Client: My target is a DNA helicase from Sulfolobaceae, or possibly one domain of it. Where does my minibinder sit on it?

The target: MDIGSISLSKNDVVRKCIGILGIRGSGKSNTAKILIEELVKERVPVTVIDPDGEYIDEISNFNGIVVNDFSKDPISLAIEHHKKMSTVDIDMSEWTEESFKFLAKYLEALWEISRFVGVDRTIVVEEAHEFIPQGKVTELSDAIVRIALRGRKRGLGLVIVSQRSAKVNKDALSESEIYFLHKVVHPADLKVYKEILPMKPKEVEEIVPKLKTGEALFYYNGEVKQIKIRKFEIPILTSLKQFETVQI

The starting binder: MTEEEIRARIEELSEEIKKYGKSGDLVKLVRALVEFGELANQLPDAPEYLEILEELLEEAKKEILK

In silico complex, binder last:
């Protein structure tokens, strides 16, 4: 899996918890899109919990499914999507009570069907502090935290994406085996990085606020590297080549 | 729901899980499993019911994977 200045294997990522943290404009969403692209290329379906609709175009480009009709049965959809290995965007951009109830039920159904259907799936939680806040327990937050803690045996991985790392459920975030730590400046967020990284606190304070867009500290297997993530781009050239071969 | 109503519904769901496991109706099976878990978690003895659910799940899995 080509991340940019580093590469990962499928086995490094599948069934695992991954943290992607950083302020807006740091490149955290680009990193998440790169992981999604590489997972889909490896035939690993992805479900994105998408509070802003930011991933709709990317998921559509992968021939994925966009869920925005929350009157439909979440259990039937979750089973169908998992059995077909469908990549899915759950468009939460309307922020309705119905969408949260749908999502909670959808994730419960994924949890149960994963016992019967041996499909590896990665759940991406964008704005994770909104869905798994520290210090608050809901039906939805429990369903997501359970994936972080116990998802491996179910073939379920979790990607936690947030610009408010101090507000994310600490049990879930601490289950991360890989961290992509982009620029943050606020002392509360720097404190989270200091707790994660095996670096001197002064080094964290000197390096992290100076990271450029698309740069991150990569932490995996006890090793820290400063990396550059490749820019996510929709493969328009591949699509144009397909149309150019069509007879006029 | 009262505790007594929850326990009665859990008994019904146990029979539904067995039935849908035998028939292979995954949608109805998963629906029954989700409802069972939600109700059991409202009881003070939730761990005992979650063990029963695990046994029901293992039996249903055997039926489906035949």

Consultant: The site is mostly helical. The target's I75, I79, A109, I113 and F116 form a nonpolar patch, bordered by charged residues such as D73, K105, E108, E112 and R115. The binder meets it with helices 2 and 3. The binder has 66 residues, so every higher number here belongs to the target. All structures and effects on binding are computed predictions, not laboratory measurements.

Client: What does the candidate E38F+K61Q do?

Consultant: The binder's E38 forms a salt bridge with target K105 but lies near the like-charged E139, while K61 rests on target F116. The candidate ranks about level with the start, which stays. F38 only grazes K105 and E139, and Q61 keeps F116 while hydrogen bonding to the backbone of R115. Neither original charge seems essential.

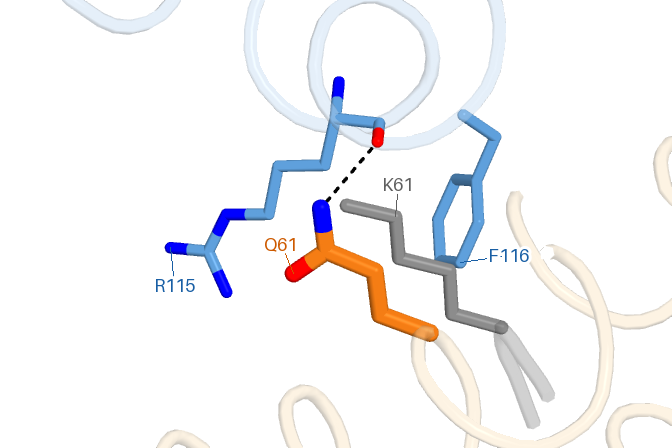
K61Q beside target R115 and F116, with the old side chain gray, the new one orange and target residues blue. Throughout, dashed lines are the polar contacts of just the one model drawn; only those that persist from model to model count as bonds in the text.

Client: And R31H+V34R?

Consultant: Binder R31 pairs with target D73 and lies against I75, and V34 touches E108. Predicted affinity decreases. The binder cannot be placed reliably, so its new contacts are unknown. Losing the salt bridge or crowding position 34 could be responsible.

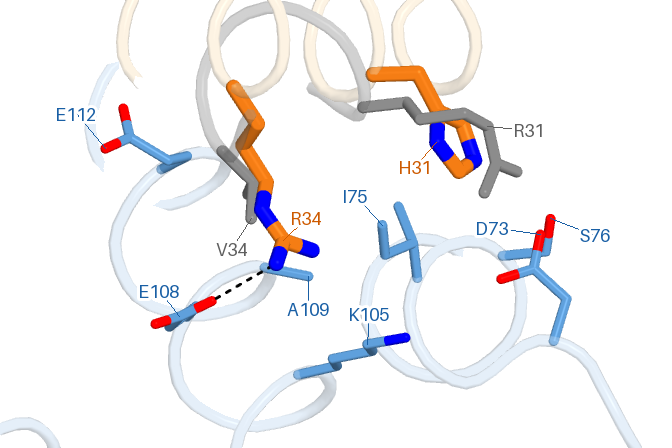
R31H and V34R among target D73, I75, E108 and E112.

Client: How about L29Y+E38N?

Consultant: Binder L29 sits against target F116, and E38 pairs with K105. This candidate comes out far behind in the prediction, with no dependable binding position. A larger, more polar tyrosine may fit poorly beside F116, but its effect cannot be separated from that of E38N.

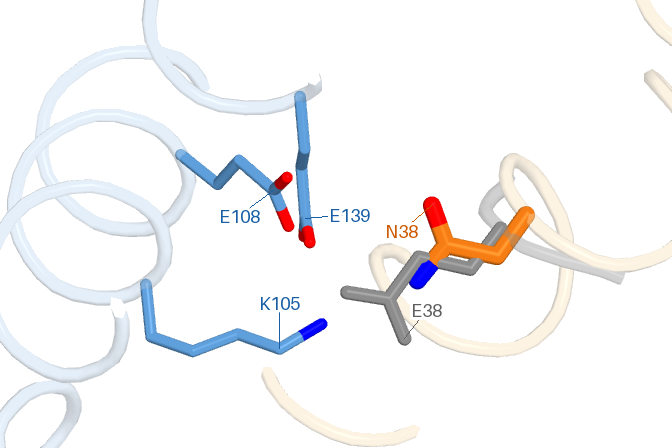
E38N near target K105, E108 and E139.

Client: What happens with G37R+I64V?

Consultant: Binder G37 has no lasting contact, and I64 touches target F116. The pair is predicted to improve binding and becomes the best design so far. R37 forms a salt bridge with E112, though near the positive R146, and V64 keeps F116. Binder L26 also gains F116, and V30 gains E112. The new charge pair or closer packing may help, but neither mutation can take the credit alone.

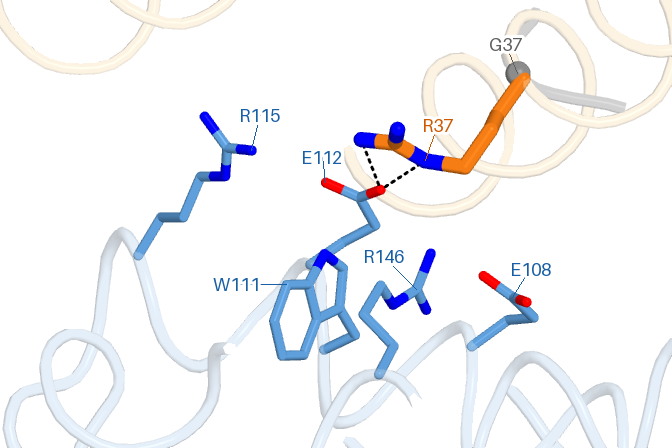
G37R facing target E108, E112, R115 and R146.

Client: What if that design takes L26R+E38Q?

Consultant: Binder L26 nestles against target I113 and F116, while E38 pairs with K105. Predicted affinity decreases sharply, and no reliable arrangement of the complex emerges. Pushing a charge into the nonpolar patch is a plausible cause, though E38Q may contribute.

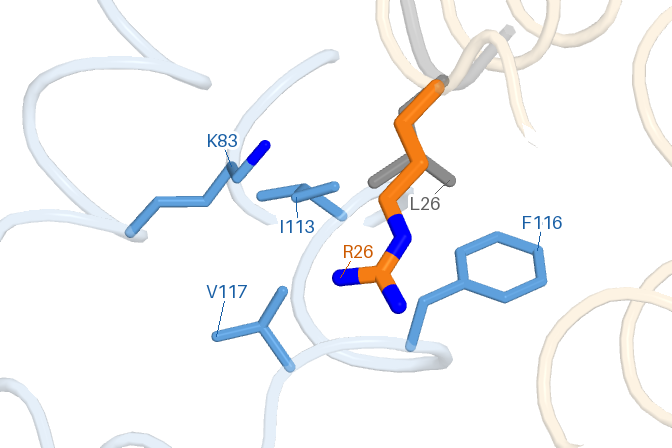
L26R beside target K83, I113 and F116.

Client: How does R31P+K61I fare?

Consultant: Binder R31 contacts target D73 and I75, and K61 contacts F116. The candidate ranks far lower. I61 lies against R115 and F116, and P31 keeps I75 but loses the salt bridge. Binder V27 also loses I79, and V30 loses E112. Proline cannot donate a backbone hydrogen bond, so it probably distorts helix 2.

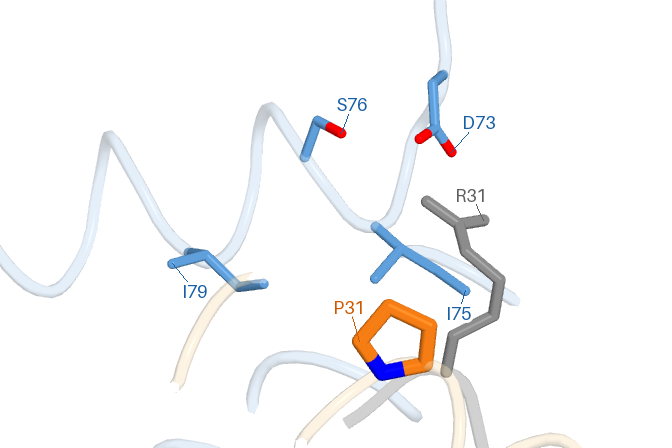
R31P near target D73, I75 and I79.

Client: And V34L alone?

Consultant: Binder V34 touches target E108. With leucine, predicted affinity increases, and the mutation is carried forward. L34 reaches I75 and E112, while binder R37 and E38 no longer sit close to the like-charged R146 and E139. Longer nonpolar reach or reduced repulsion could explain the gain.

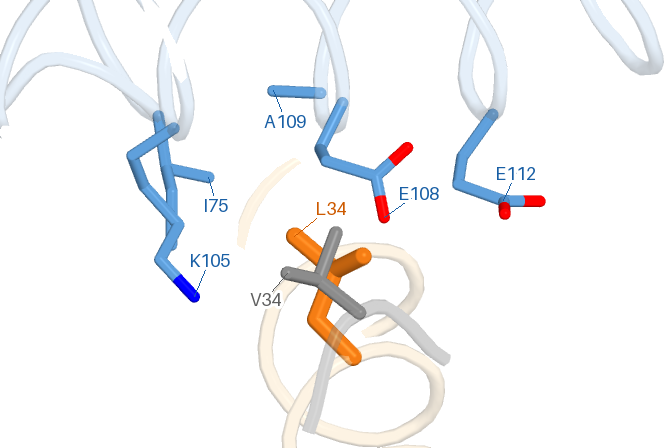
V34L among target I75, E108, A109 and E112.

Client: What about L57A?

Consultant: Binder L57, on helix 3, leans on target R115. Alanine comes out ahead in the prediction and joins the best design so far. A57 still touches R115, and binder R37 is again near R146, so the contacts do not explain the gain. Perhaps a small, helix-favoring residue lets the surfaces settle together more easily.

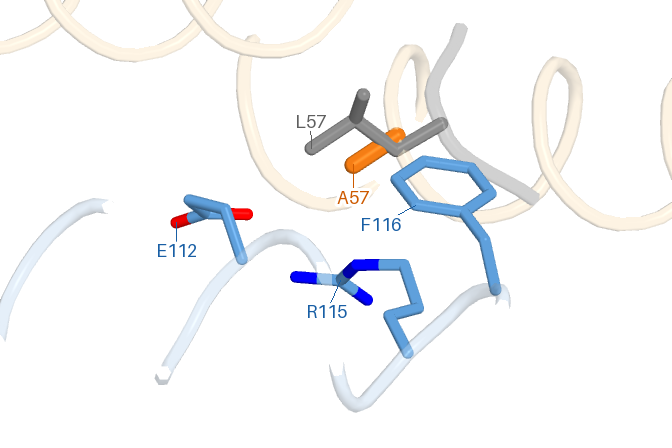
L57A beside target E112, R115 and F116.

Client: Where does L26P+E38D rank?

Consultant: Here binder L26 contacts target K83, I113 and F116, while E38 only brushes K105. The candidate ranks lower. P26 trades those partners for I79, and D38 pairs with K105 but approaches the negative E108. Lost leucine packing and a proline in the helix are likely costs.

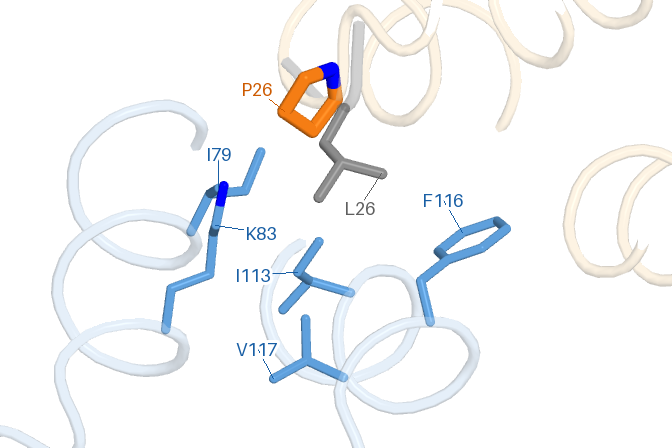
L26P near target I79, K83, I113 and F116.

Client: What do you expect from V27F+L34W?

Consultant: Binder V27 touches target I79, and L34 fits among I75, E108, A109 and E112. These mutations are predicted to impair binding severely. F27 touches S76 and I79, while W34 keeps I75 and E108 but exchanges A109 and E112 for K105. Binder V30 also loses I75, suggesting that one or both rings are too bulky for the helix to seat properly.

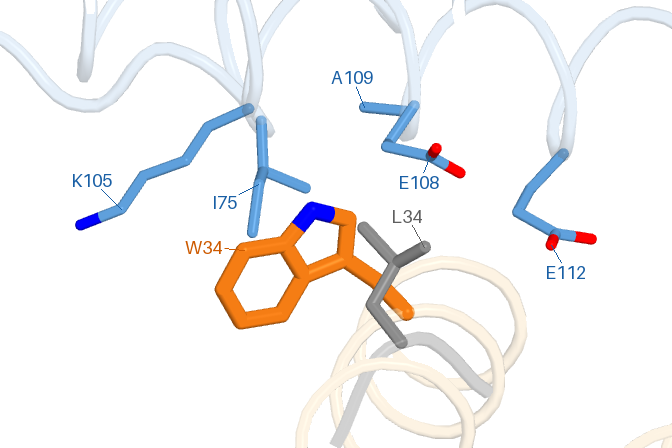
L34W among target I75, K105, E108, A109 and E112.

Client: And E38S?

Consultant: Binder E38 makes only glancing contact with target K105. Predicted affinity is essentially unchanged, and glutamate stays. S38 has no stable partner, so this position appears to contribute little here.

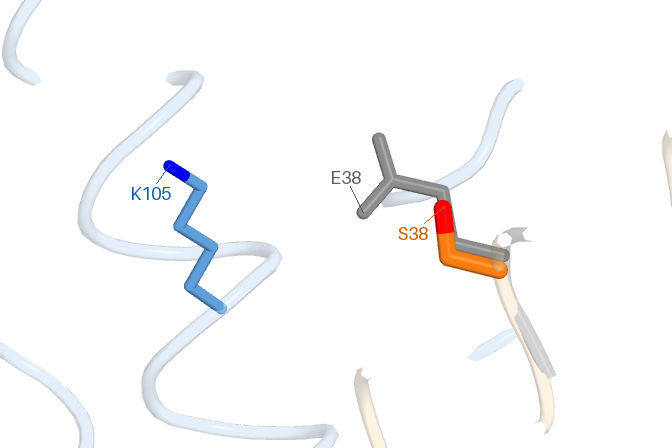
E38S beside target K105.

Client: How about L34R+E58W?

Consultant: Binder L34 sits among target I75, E108, A109 and E112, and E58 forms a salt bridge with R115. The pair comes out behind in the prediction. R34 keeps E108 and pairs with E139 but gives up its other packing. W58 finds no lasting partner, and binder R37 now lies near the positive R115. The new salt bridge apparently cannot repay those costs.

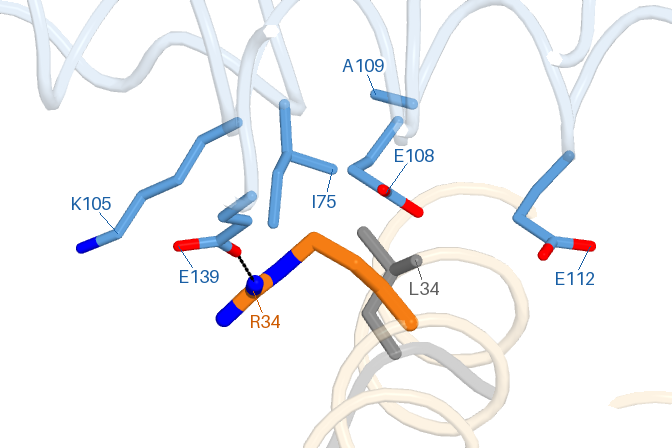
L34R near target I75, E108, E112 and E139.

Client: What does L34E do?

Consultant: It replaces that same leucine, next to target I75, E108, A109 and E112. Predicted affinity decreases greatly. E34 still touches I75, E108 and A109, and even hydrogen bonds to the backbone of A109, while binder E38 regains its K105 salt bridge. However, both binder glutamates sit close to target E108, so repulsion and a partly buried charge probably dominate.

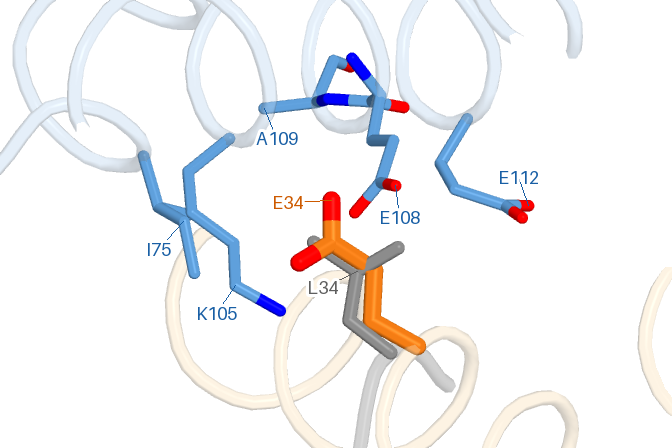
L34E among target I75, K105, E108 and A109.

Client: And E3T+E58D?

Consultant: Binder E3, on helix 1, has no regular contact, and E58 pairs with target R115. The ranking hardly moves, so neither mutation is kept. T3 stays out of contact, D58 preserves the salt bridge, and binder R37 comes near R115. A shorter acid seems to serve equally well.

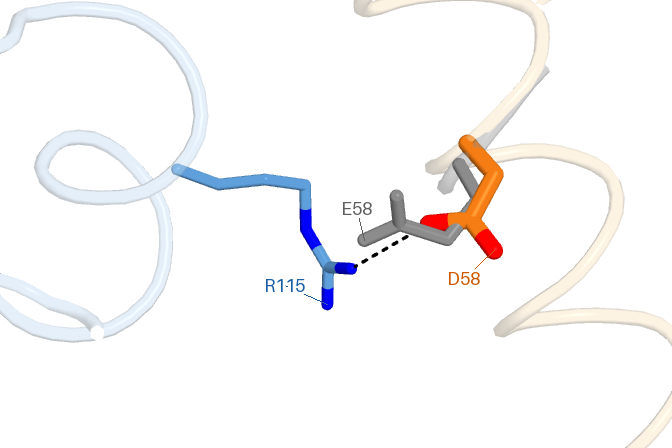
E58D beside target R115.

Client: What if R37G restores the glycine?

Consultant: Binder R37 pairs with target E112 and lies near R146. This candidate comes out about even in the prediction, and arginine stays. G37 has no steady contact, while binder E38 pairs with K105 and nears E108. Arginine's attraction and repulsion may roughly cancel, which cautions against crediting it for the earlier gain from G37R+I64V.

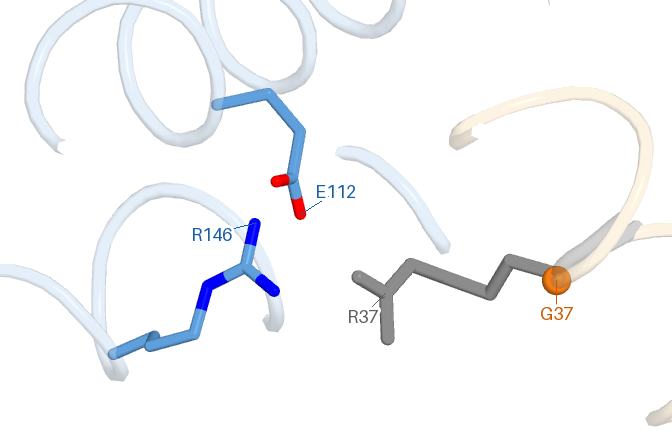
R37G near target E112 and R146.

Client: How does L33M compare?

Consultant: Binder L33 rests on target F116. Predicted binding is much the same, so leucine remains. M33 keeps F116 and adds E112, suggesting that a flexible nonpolar side chain of similar size can do the same job.

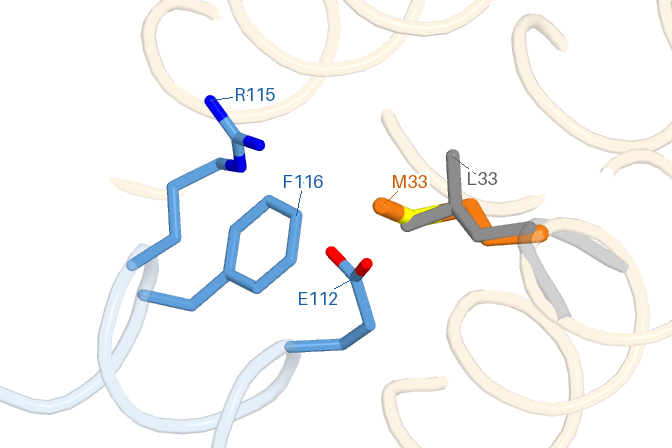
L33M beside target E112, R115 and F116.

Client: What about L34V+E51K?

Consultant: Binder L34 contacts target I75, E108, A109 and E112, while E51, on helix 3, has no steady partner. The candidate ranks higher, and both mutations are kept. V34 retains all but E112, and K51 makes no lasting contact. Binder R37 gains a salt bridge with E108 and touches R146, though it nears R115, and L26 loses K83. Since leucine previously ranked above valine, the gain may reflect E51K's change in overall charge or a different fit alongside A57. The contacts do not settle it.

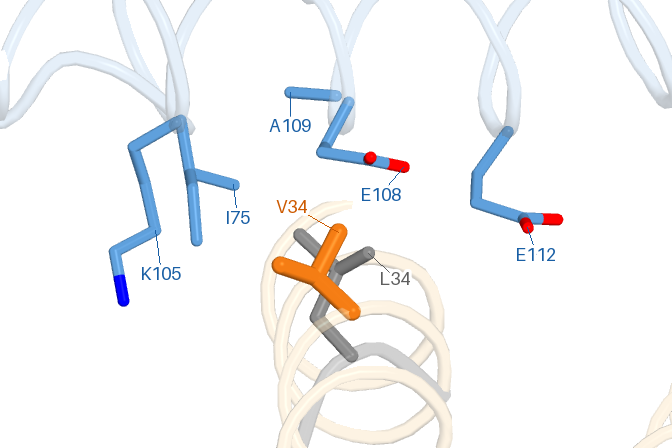
L34V among target I75, E108, A109 and E112.

Client: Which design is best overall?

Consultant: That one, which ranks far higher than the start and has a confidently predicted interface. It carries G37R+E51K+L57A+I64V, with position 34 back at valine.

Its sequence: MTEEEIRARIEELSEEIKKYGKSGDLVKLVRALVEFRELANQLPDAPEYLKILEELAEEAKKEVLK

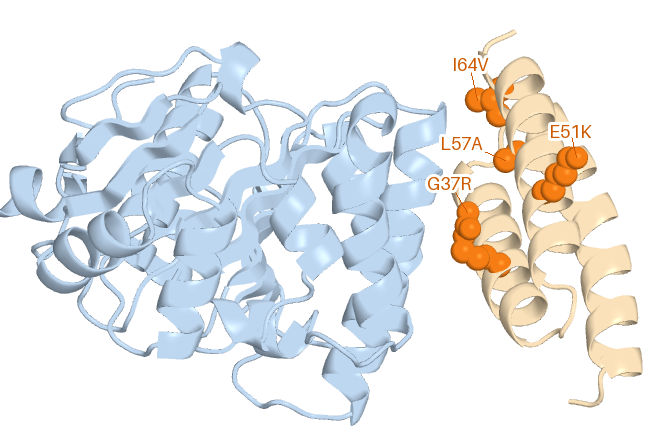
The whole final complex, with the target pale blue, the binder pale orange and side chains that differ from the start as orange spheres.

Client: So what does this target want from a binder?

Consultant: The predictions favor a nonpolar face on helix 2, with binder L26, V27, L29, V30, L33 and V34 covering target I75, I79, A109, I113 and F116. Position 34 suits valine or leucine, and 33 accepts leucine or methionine. On helix 3, alanine is preferred to leucine at 57, beside target R115, while K61 and V64 help surround F116.

Around that core, the favored design pairs binder R31 with target D73, and acids at 54 and 58 with R115. Binder R37 reaches E108 and E112, and E38 reaches K105, though each can be replaced with little predicted change when mutated alone.

The predictions argue most directly against an acid at 34. They also disfavor arginine at 26 or 34, large aromatic rings at 27, 29 or 34, proline in helix 2, and giving up the salt bridges at 31 or 58, although those warnings all rest on paired mutations.